Side-chain replacements in a minibinder against a thioesterase-like protein

A phenylalanine on a strand, with methionine and isoleucine nearby and charged residues around them, marked the site studied here on a thioesterase-like family protein from Pseudomonadota. All structures and outcomes below were computed, and no binding was measured.

Target sequence: MKNLFPYVGKPVVVTEEMCDFNGHMNVNFIKEVFEQGWEFTNQEFGFNDEYLESGFSSFTLEDNYRFKKEFLLGDQVFPAFRLYNVNEKLFHMIGALFDKDGIISAMYETVEGHIDMNQRKIAPMDSERLAKVLAIKKEHDLTGPVPYDIRLKIKDL

Starting minibinder, 93 residues: GRSPQVERAFDAYQRLKALGQEVKAADNLLDPEFRQALLERLRAIQRAMGLTEAQIEQLTRGNRRARTEEEIREFFAANFRANFGWFRRNAYS

Predicted complex (target, then binder):
């Protein structure tokens, strides 16, 4: 099942400060682990600091989190991500947090807009960057069907 | 019709970029008054972004340890990177 999410994040060990009174990892820290999805876009799409300085970024337009199983103090959390869909202006990234047994314990989706920071609007990626991101989508599609219901959608613009 | 949060993100981008260019071009980064003025500009931008004083202190405390021009340049560059991670995630929420 982990092979269905080709971008493997850095495992996190649940610490005391991450937990509520019941010893369960707090939902805000679970969401924080999903922030590793920005490293995916940084490394694979080149949405890095240099790209930002050149005038482009991505902004989250819509996100969705689903929590299936708690994580407890001392547990390992294994984040992984996949590019689900993309067009010239938008991309849809999905993610999962796996437990030590490889079971999906939390799910994540984000629809991001490619932003021209100077024109202050959603703008298309240039053709070279779009081709790179489309190649990633094709590669990720080869891993197999997504193992959970997709709830967000990108529109043609 | 974009939200006020999105407009604040765009405004902060312009101001942080301009600050970064000034830091890169400066030949007086060791001057305490000039350095303090740059730090106050950074903090003003962070307040306009909606950061709390506690968040601002956390992000800017490293300035006290930077002693060389290179360390000062790196402080401002790292702060630019950290501030934009915040904006990217929060501009539309």
């Amino acid at each position: 099942m982990k092979n269905l999410f080709p971008y493997v994040g850095k495992p996190v060990v649940v610490t005391e400060e991450m937990c509520d009174f019941n010893g369960h990892m707090n939902v805000n820290f679970i969401k924080e682990v999903f922030e590793q999805g920005w490293e995916f876009t940084n490394q694979e799409f080149g949405f890095n600091d240099e790209y930002l300085e050149s005038g482009f970024s991505s902004f989250t337009l819509e996100d969705n989190y689903r929590f299936k199983k708690e994580f407890l103090l001392g547990d390992q959390v294994f984040p992984a991500f996949r590019l689900y869909n993309v067009n010239e202006k938008l991309f849809h990234m999905i993610g999962a947090l796996f437990d030590k047994d490889g079971i999906i314990s939390a799910m994540y989706e984000t629809v991001e807009g490619h932003i021209d920071m100077n024109q202050r609007k959603i703008a298309p990626m240039d053709s070279e960057r779009l081709a790179k991101v489309l190649a990633i989508k094709k590669e990720h599609d080869l891993t197999g069907p997504v193992p959970y219901d997709i709830r967000l959608k990108i529109k043609d613009l | 019709g974009r939200s006020p949060q999105v407009e604040r993100a765009f405004d902060a981008y312009q101001r942080l970029k301009a600050l970064g260019q000034e830091v890169k071009a400066a030949d007086n980064l060791l001057d305490p008054e000039f350095r303090q003025a740059l730090l106050e500009r950074l903090r003003a931008i962070q307040r306009a972004m909606g950061l709390t004083e506690a968040q601002i202190e956390q992000l800017t405390r490293g300035n006290r340890r930077a002693r060389t021009e290179e360390e000062i340049r790196e402080f401002f560059a790292a702060n630019f990177r950290a501030n934009f991670g915040w904006f990217r995630r929060n501009a539309y929420s």

The binder met the target mainly through its first and fourth helices. On helix 1, F10 lay against that phenylalanine, target F59, and against target I115, M117 and R120, while binder E7 and D11 formed salt bridges with the same arginine. On helix 4, R88 hydrogen-bonded to target S58, and binder R81 and R89 paired with target D49 and E35. Each candidate was made by replacements in the best binder so far, called the parent sequence, and compared with it.

Candidate 1, Y13F/G20L, had higher predicted affinity and became the parent sequence. On helix 1, Y13 had hydrogen-bonded to the backbone of target L52, E53 and G55. Phenylalanine, lacking the hydroxyl, kept only the packing against target M117. Neither residue at binder position 20 made a steady contact, although leucine favors a helix more than glycine does. Elsewhere, binder F87 gained contact with target F59 as binder F10 lost it. The contacts did not clearly explain the gain.

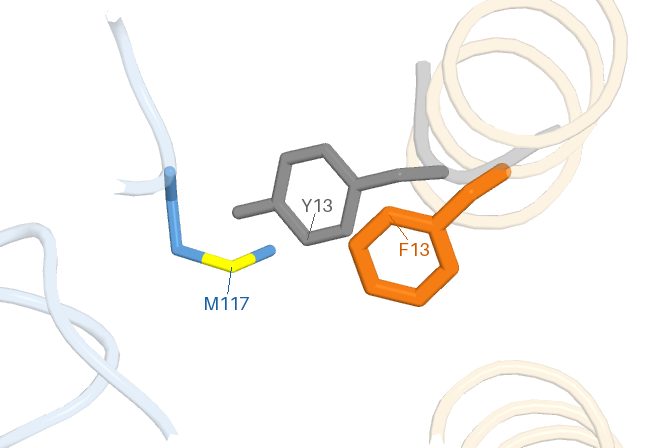
Y13F beside target M117, with the old binder laid onto the new pose, the old side chain in gray, the new one in orange and the target residue in blue. Here and below, any dashes link polar atoms that lie close in one sampled model; a bond that most other predictions lack is treated as absent in the text.

Candidate 2, F10L/F84M, lowered predicted affinity sharply. In the parent sequence, F10 had rested on target M117 and R120, and F84 of helix 4 on target L52. The variant could not be placed on the target with confidence. Both new side chains were still hydrophobic, which suggested that size or shape mattered at one or both positions.

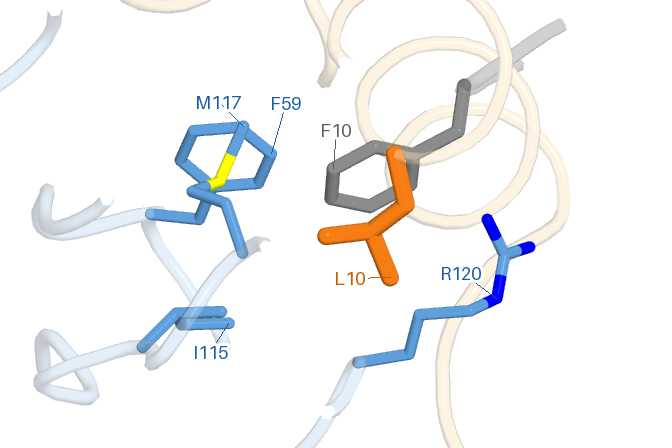
F10L among target F59, I115, M117 and R120.

With F10Q/F87L, candidate 3, predicted affinity was also far lower, and no reliable complex emerged. Glutamine put a polar amide where the binder's ring had covered target M117, while leucine shortened the helix 4 side chain that had touched target F59. Either could have been responsible.

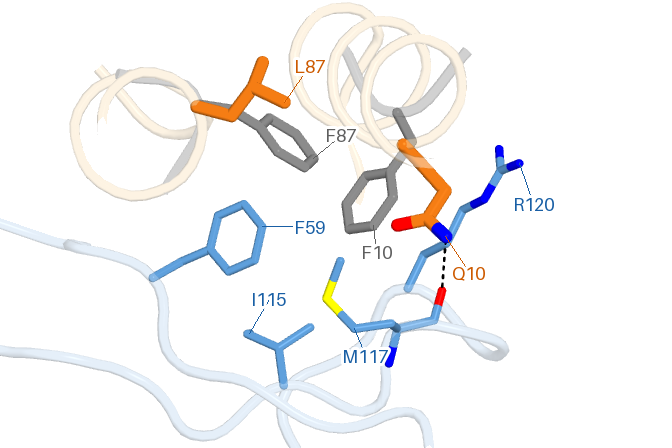
F10Q and F87L with target F59, I115, M117 and R120.

Candidate 4 combined F13L/F87L, and predicted affinity rose, making it the new parent sequence. Binder L13 only grazed target M117, and binder L87 only grazed target F59, but binder F10 regained its packing against F59. The smaller side chains may have let that ring settle better. Since F87L was acceptable here, F10Q became the likelier cause of the loss in candidate 3.

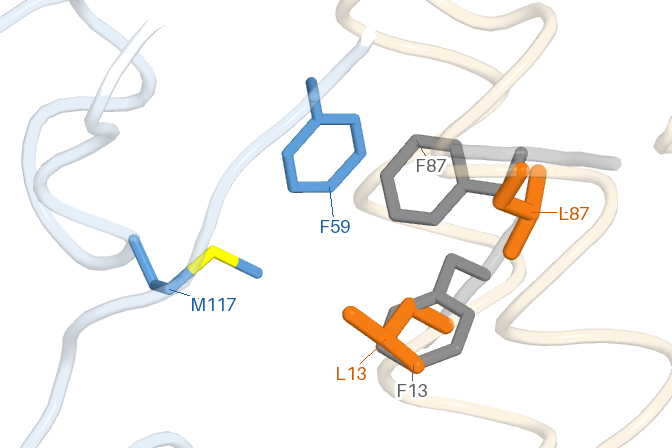
F87L and F13L near target F59 and M117.

For candidate 5, F10A/L87Y, predicted affinity fell far below that of the parent sequence, and the binding mode was uncertain. Alanine's methyl group could hardly span target F59, I115, M117 and R120 as binder F10 had. Tyrosine at binder position 87 may have added crowding, although earlier designs had accommodated a ring there.

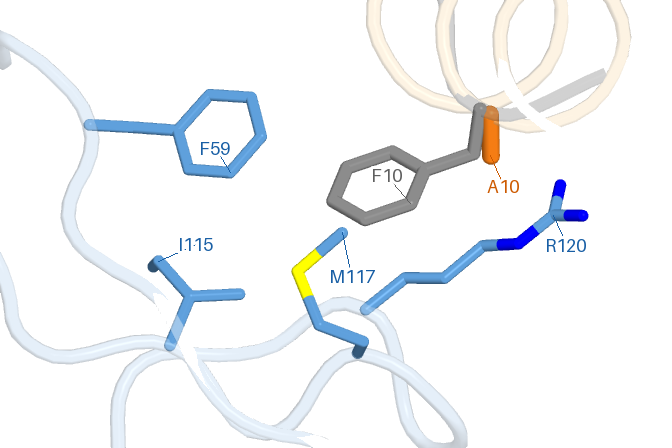
F10A, laid onto the earlier design's pose, with target F59, I115, M117 and R120.

Candidate 6 reversed two charges through E7R/R88E and had much lower predicted affinity, with no dependable placement. Binder R88 had lain against target W38 and F59, hydrogen-bonded to target N42 and S58, and joined its backbone to that of target T60. Glutamate is shorter and cannot donate hydrogen bonds as arginine's side chain does. E7R, meanwhile, turned a salt-bridge partner of target R120 into a like charge.

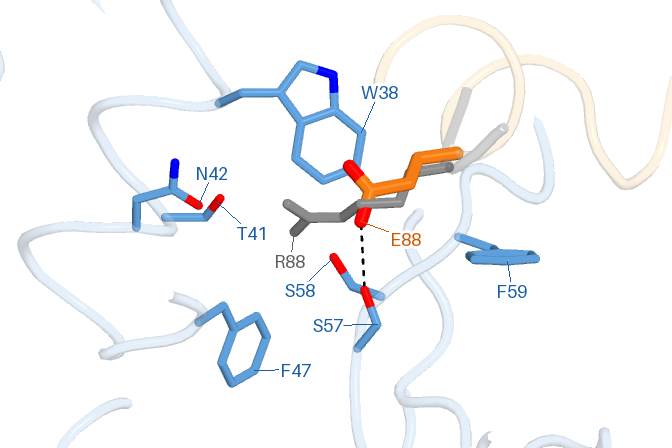
R88E with nearby target residues including W38, N42, S58 and F59.

R89E/Y92I, candidate 7, brought a large drop in predicted affinity. On helix 4, R89 had packed against target W38 and paired with target E35, whereas glutamate lost both interactions and sat near the like charge of target D63. In the binder loop that followed, isoleucine kept Y92's contacts with target F59 and L61 but missed I115. The binder shifted, and a new salt bridge from its R88 to target E112 evidently did not compensate.

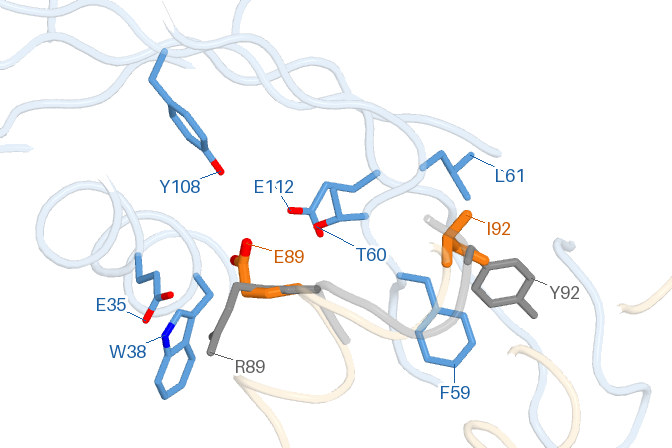
Y92I and R89E with target residues including E35, W38, F59 and L61.

Candidate 8, L13Y/Y92E, had lower predicted affinity than the parent sequence. The binder moved, and its restored Y13 again hydrogen-bonded to the backbone of target L52 and G55, with further polar contacts appearing along helix 1. Binder E92, however, touched target T60 and L61 and no longer reached F59 or I115. Placing a charge on this hydrophobic surface probably cost more than the new bonds returned.

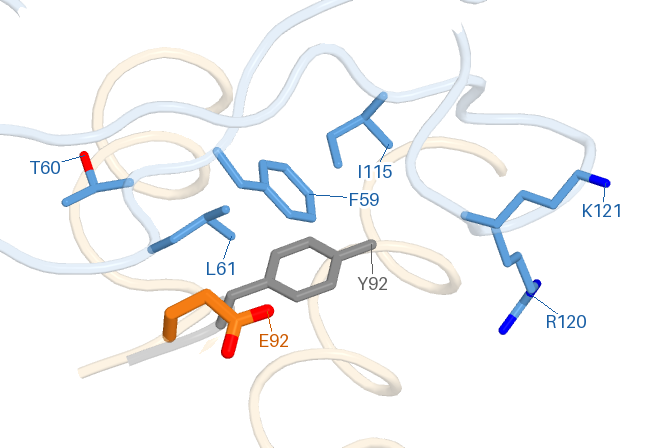
Y92E near target F59, T60, L61 and I115.

In candidate 9, E7H/R88L, predicted affinity was far lower, and the complex could not be modelled reliably. Leucine offered a hydrophobic surface but none of the side-chain hydrogen bonds that binder R88 had made to target N42 and S58. Histidine, being mostly neutral, was also unlikely to preserve the salt bridge to target R120.

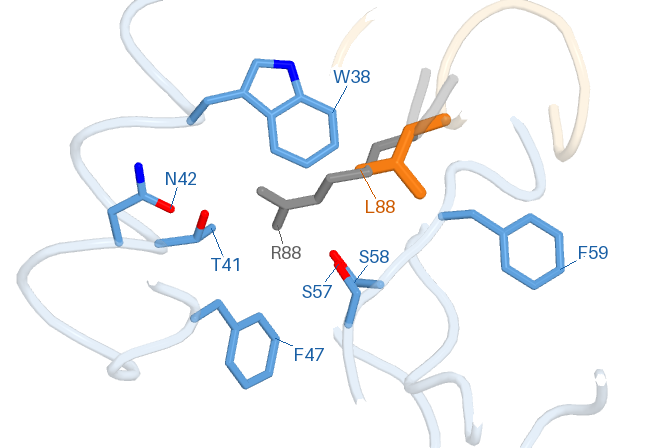
R88L beside target W38, T41, N42, S58 and F59.

Candidate 10 carried F10Q/F80W, and predicted affinity dropped steeply. On helix 4, F80 had only brushed target L52, so there was little contact to lose, though tryptophan might have been too bulky. With no trustworthy structure to inspect, the simpler inference was that glutamine again failed to stand in for the ring of binder F10.

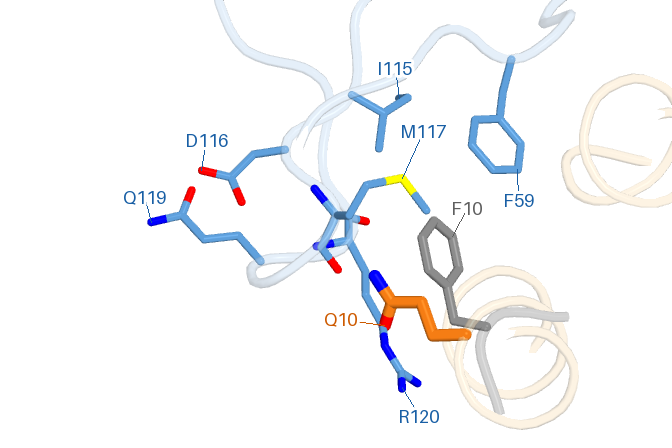
F10Q, laid onto the earlier design's pose, near target F59, I115, M117 and R120.

F10L/Y92F gave candidate 11 a lower predicted affinity. Binder L10 still reached target M117 and R120 but not F59 or I115, suggesting that leucine filled only part of the space. Binder F92 lay on target F59, T60 and L61 without reaching I115, and binder R2 came close to the like charge of target R120. Because a defined complex survived here, F10L alone might not account for the larger loss in candidate 2.

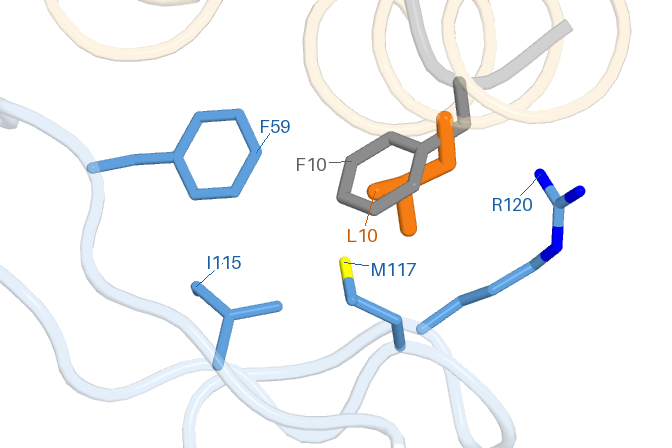
F10L beside target F59, I115, M117 and R120.

Candidate 12, F80Y/R88L, came out much lower in predicted affinity and had no well-defined position on the target. This time binder E7 was intact, and the accompanying replacement only added a hydroxyl to a ring at the margin of target L52. That strengthened the inference that the reach and hydrogen bonds of binder R88 were important.

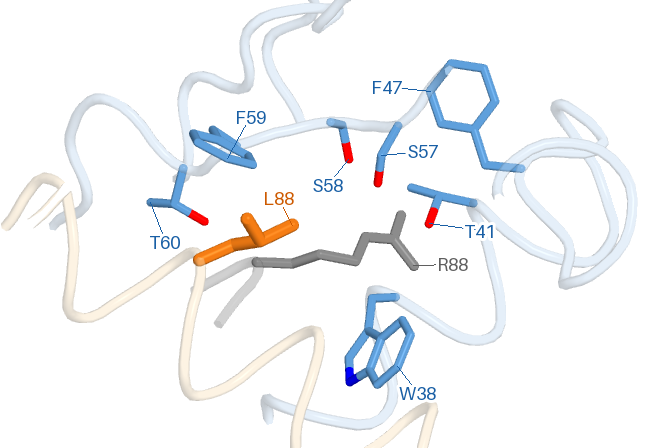
R88L with target W38, T41, S58, F59 and T60.

Candidate 13 paired F10Q/K17L and lost a great deal of predicted affinity, leaving its placement unresolved. Binder K17, on helix 1, had made no lasting target contact in the parent sequence. The loss therefore pointed mainly to binder position 10, where an amide would be a poor partner for target F59, I115 and M117.

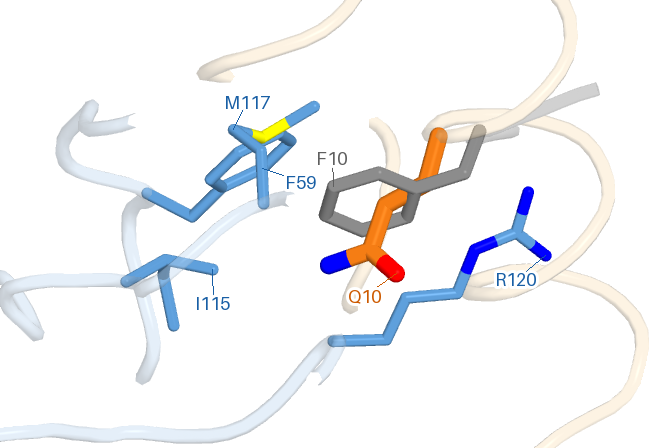
F10Q among target F59, I115, M117 and R120.

With R89L/A91I, candidate 14, predicted affinity was far lower. Binder L89 stayed against target W38 but could not form the salt bridge to target E35. In the binder loop, I91 touched target F59 just as alanine had, while binder R88 lost a hydrogen bond to target S58. The missing charge, crowding by the branched isoleucine, or both could explain the result.

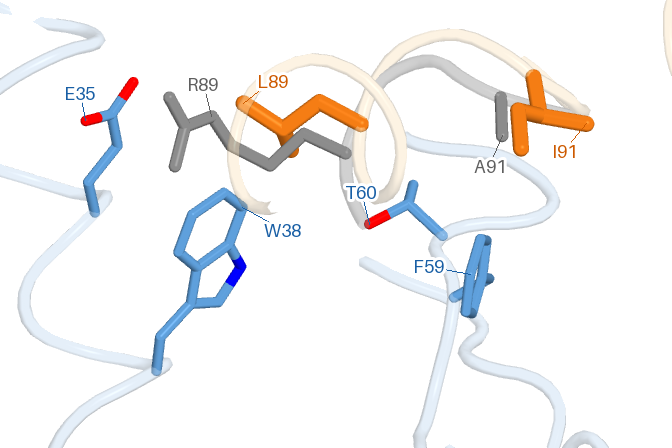
R89L and A91I with target E35, W38, F59 and T60.

Candidate 15, L13Y/F84A, raised predicted affinity and was carried forward as the parent sequence. Where leucine had hardly reached target M117, binder Y13 packed against target L52 and M117 and hydrogen-bonded to the backbone of L52 and G55. Binder A84 still touched target L52 despite its size. Binder Q14 bonded to target N118, and binder K17 and L20 engaged target E53. Removing one ring beside L52 may have made room for the other, but neither replacement was tested alone.

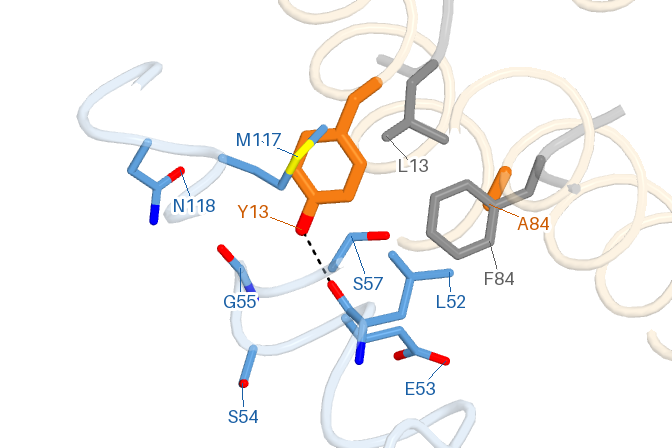
L13Y and F84A near target L52, E53, G55, M117 and N118.

Candidate 16, F10Q/Y92F, had far lower predicted affinity than this new parent sequence and gave no credible complex. Y92F removed only a hydroxyl from the ring lying on target F59 and L61, and candidate 11 had stayed docked with it. The polar replacement of binder F10 was again the likelier cause.

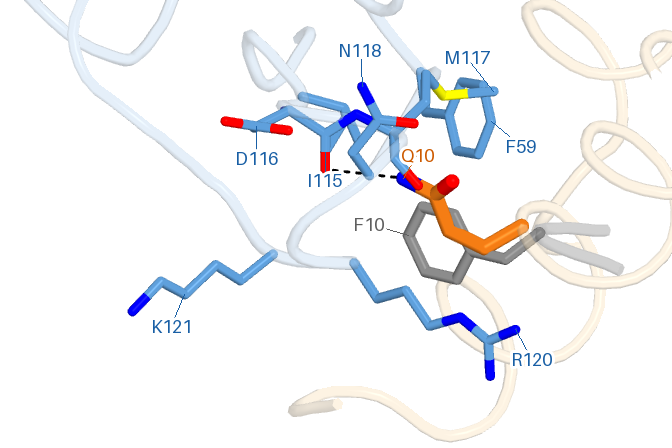
F10Q with target residues including F59, I115, M117 and R120.

For E7Y/R89K, candidate 17, predicted affinity went down. Binder Y7 made only glancing contact with target R120, where glutamate had formed a salt bridge. Binder K89 kept the positive charge and still lay against target E35 and W38, yet its salt bridge was gone too. Arginine's longer, broader tip may have suited that geometry better, although the two losses could not be separated.

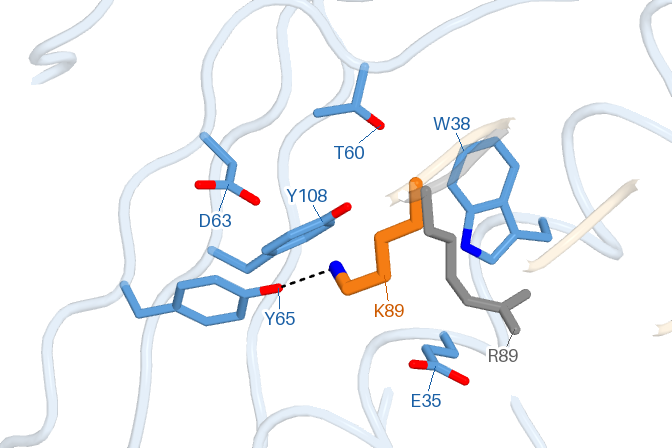
R89K near target E35, W38, T60 and D63.

Candidate 18, E7A/R88I, lowered predicted affinity greatly, and no convincing arrangement of the two proteins was found. In the parent sequence, R88 had hydrogen-bonded to target T41, N42 and S58 while resting on W38. A short, branched isoleucine could not reproduce that network, and alanine also removed a charge facing target R120.

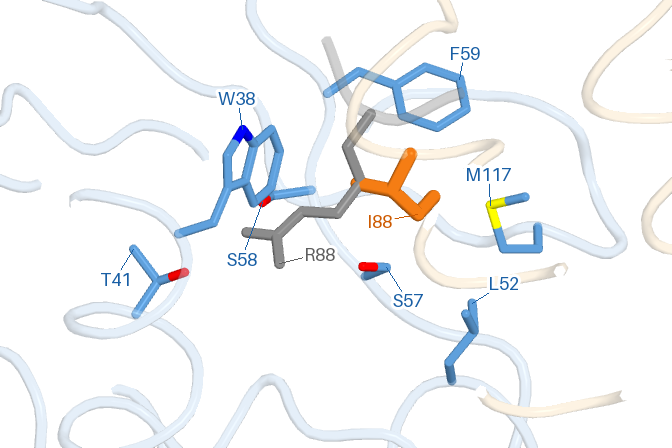
R88I beside target W38, T41, S58 and F59.

The best design was candidate 15, with far higher predicted affinity than the start and a confidently modelled interface. Because position 13 had returned to tyrosine, its net replacements were G20L/F84A/F87L.

Final sequence: GRSPQVERAFDAYQRLKALLQEVKAADNLLDPEFRQALLERLRAIQRAMGLTEAQIEQLTRGNRRARTEEEIREFFAANFRANAGWLRRNAYS

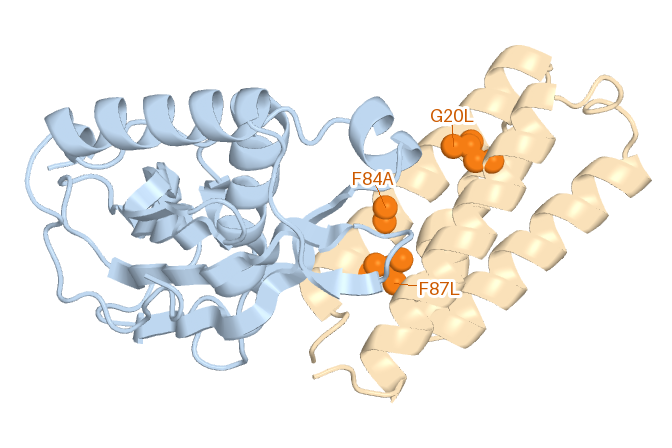
The whole final complex, with the target in pale blue, the binder in pale orange and the side chains that differ from the start as orange spheres.

For this target, the predictions most consistently favored two binder anchors: a phenylalanine at position 10 to cover target F59, I115, M117 and R120, and an arginine at position 88 to lie on target W38 and hydrogen-bond to T41, N42 and S58. Every candidate that replaced either had lower predicted affinity, though always alongside a second replacement. Around these anchors, the predictions favored complementary charges, with binder E7 facing target R120 and binder R89 facing target E35, and a tyrosine at binder position 92 over target F59 and L61.

Other binder positions allowed more freedom. Position 13 accepted phenylalanine or leucine, but the best combination had tyrosine bonding to the target backbone, together with alanine at 84 and leucines at 20 and 87, so large rings were not needed at 84 or 87. The predictions argued against small or polar residues at binder position 10, aliphatic or acidic residues at 88, a negative charge at 89 or 92, and giving up the salt bridges to target R120 and E35.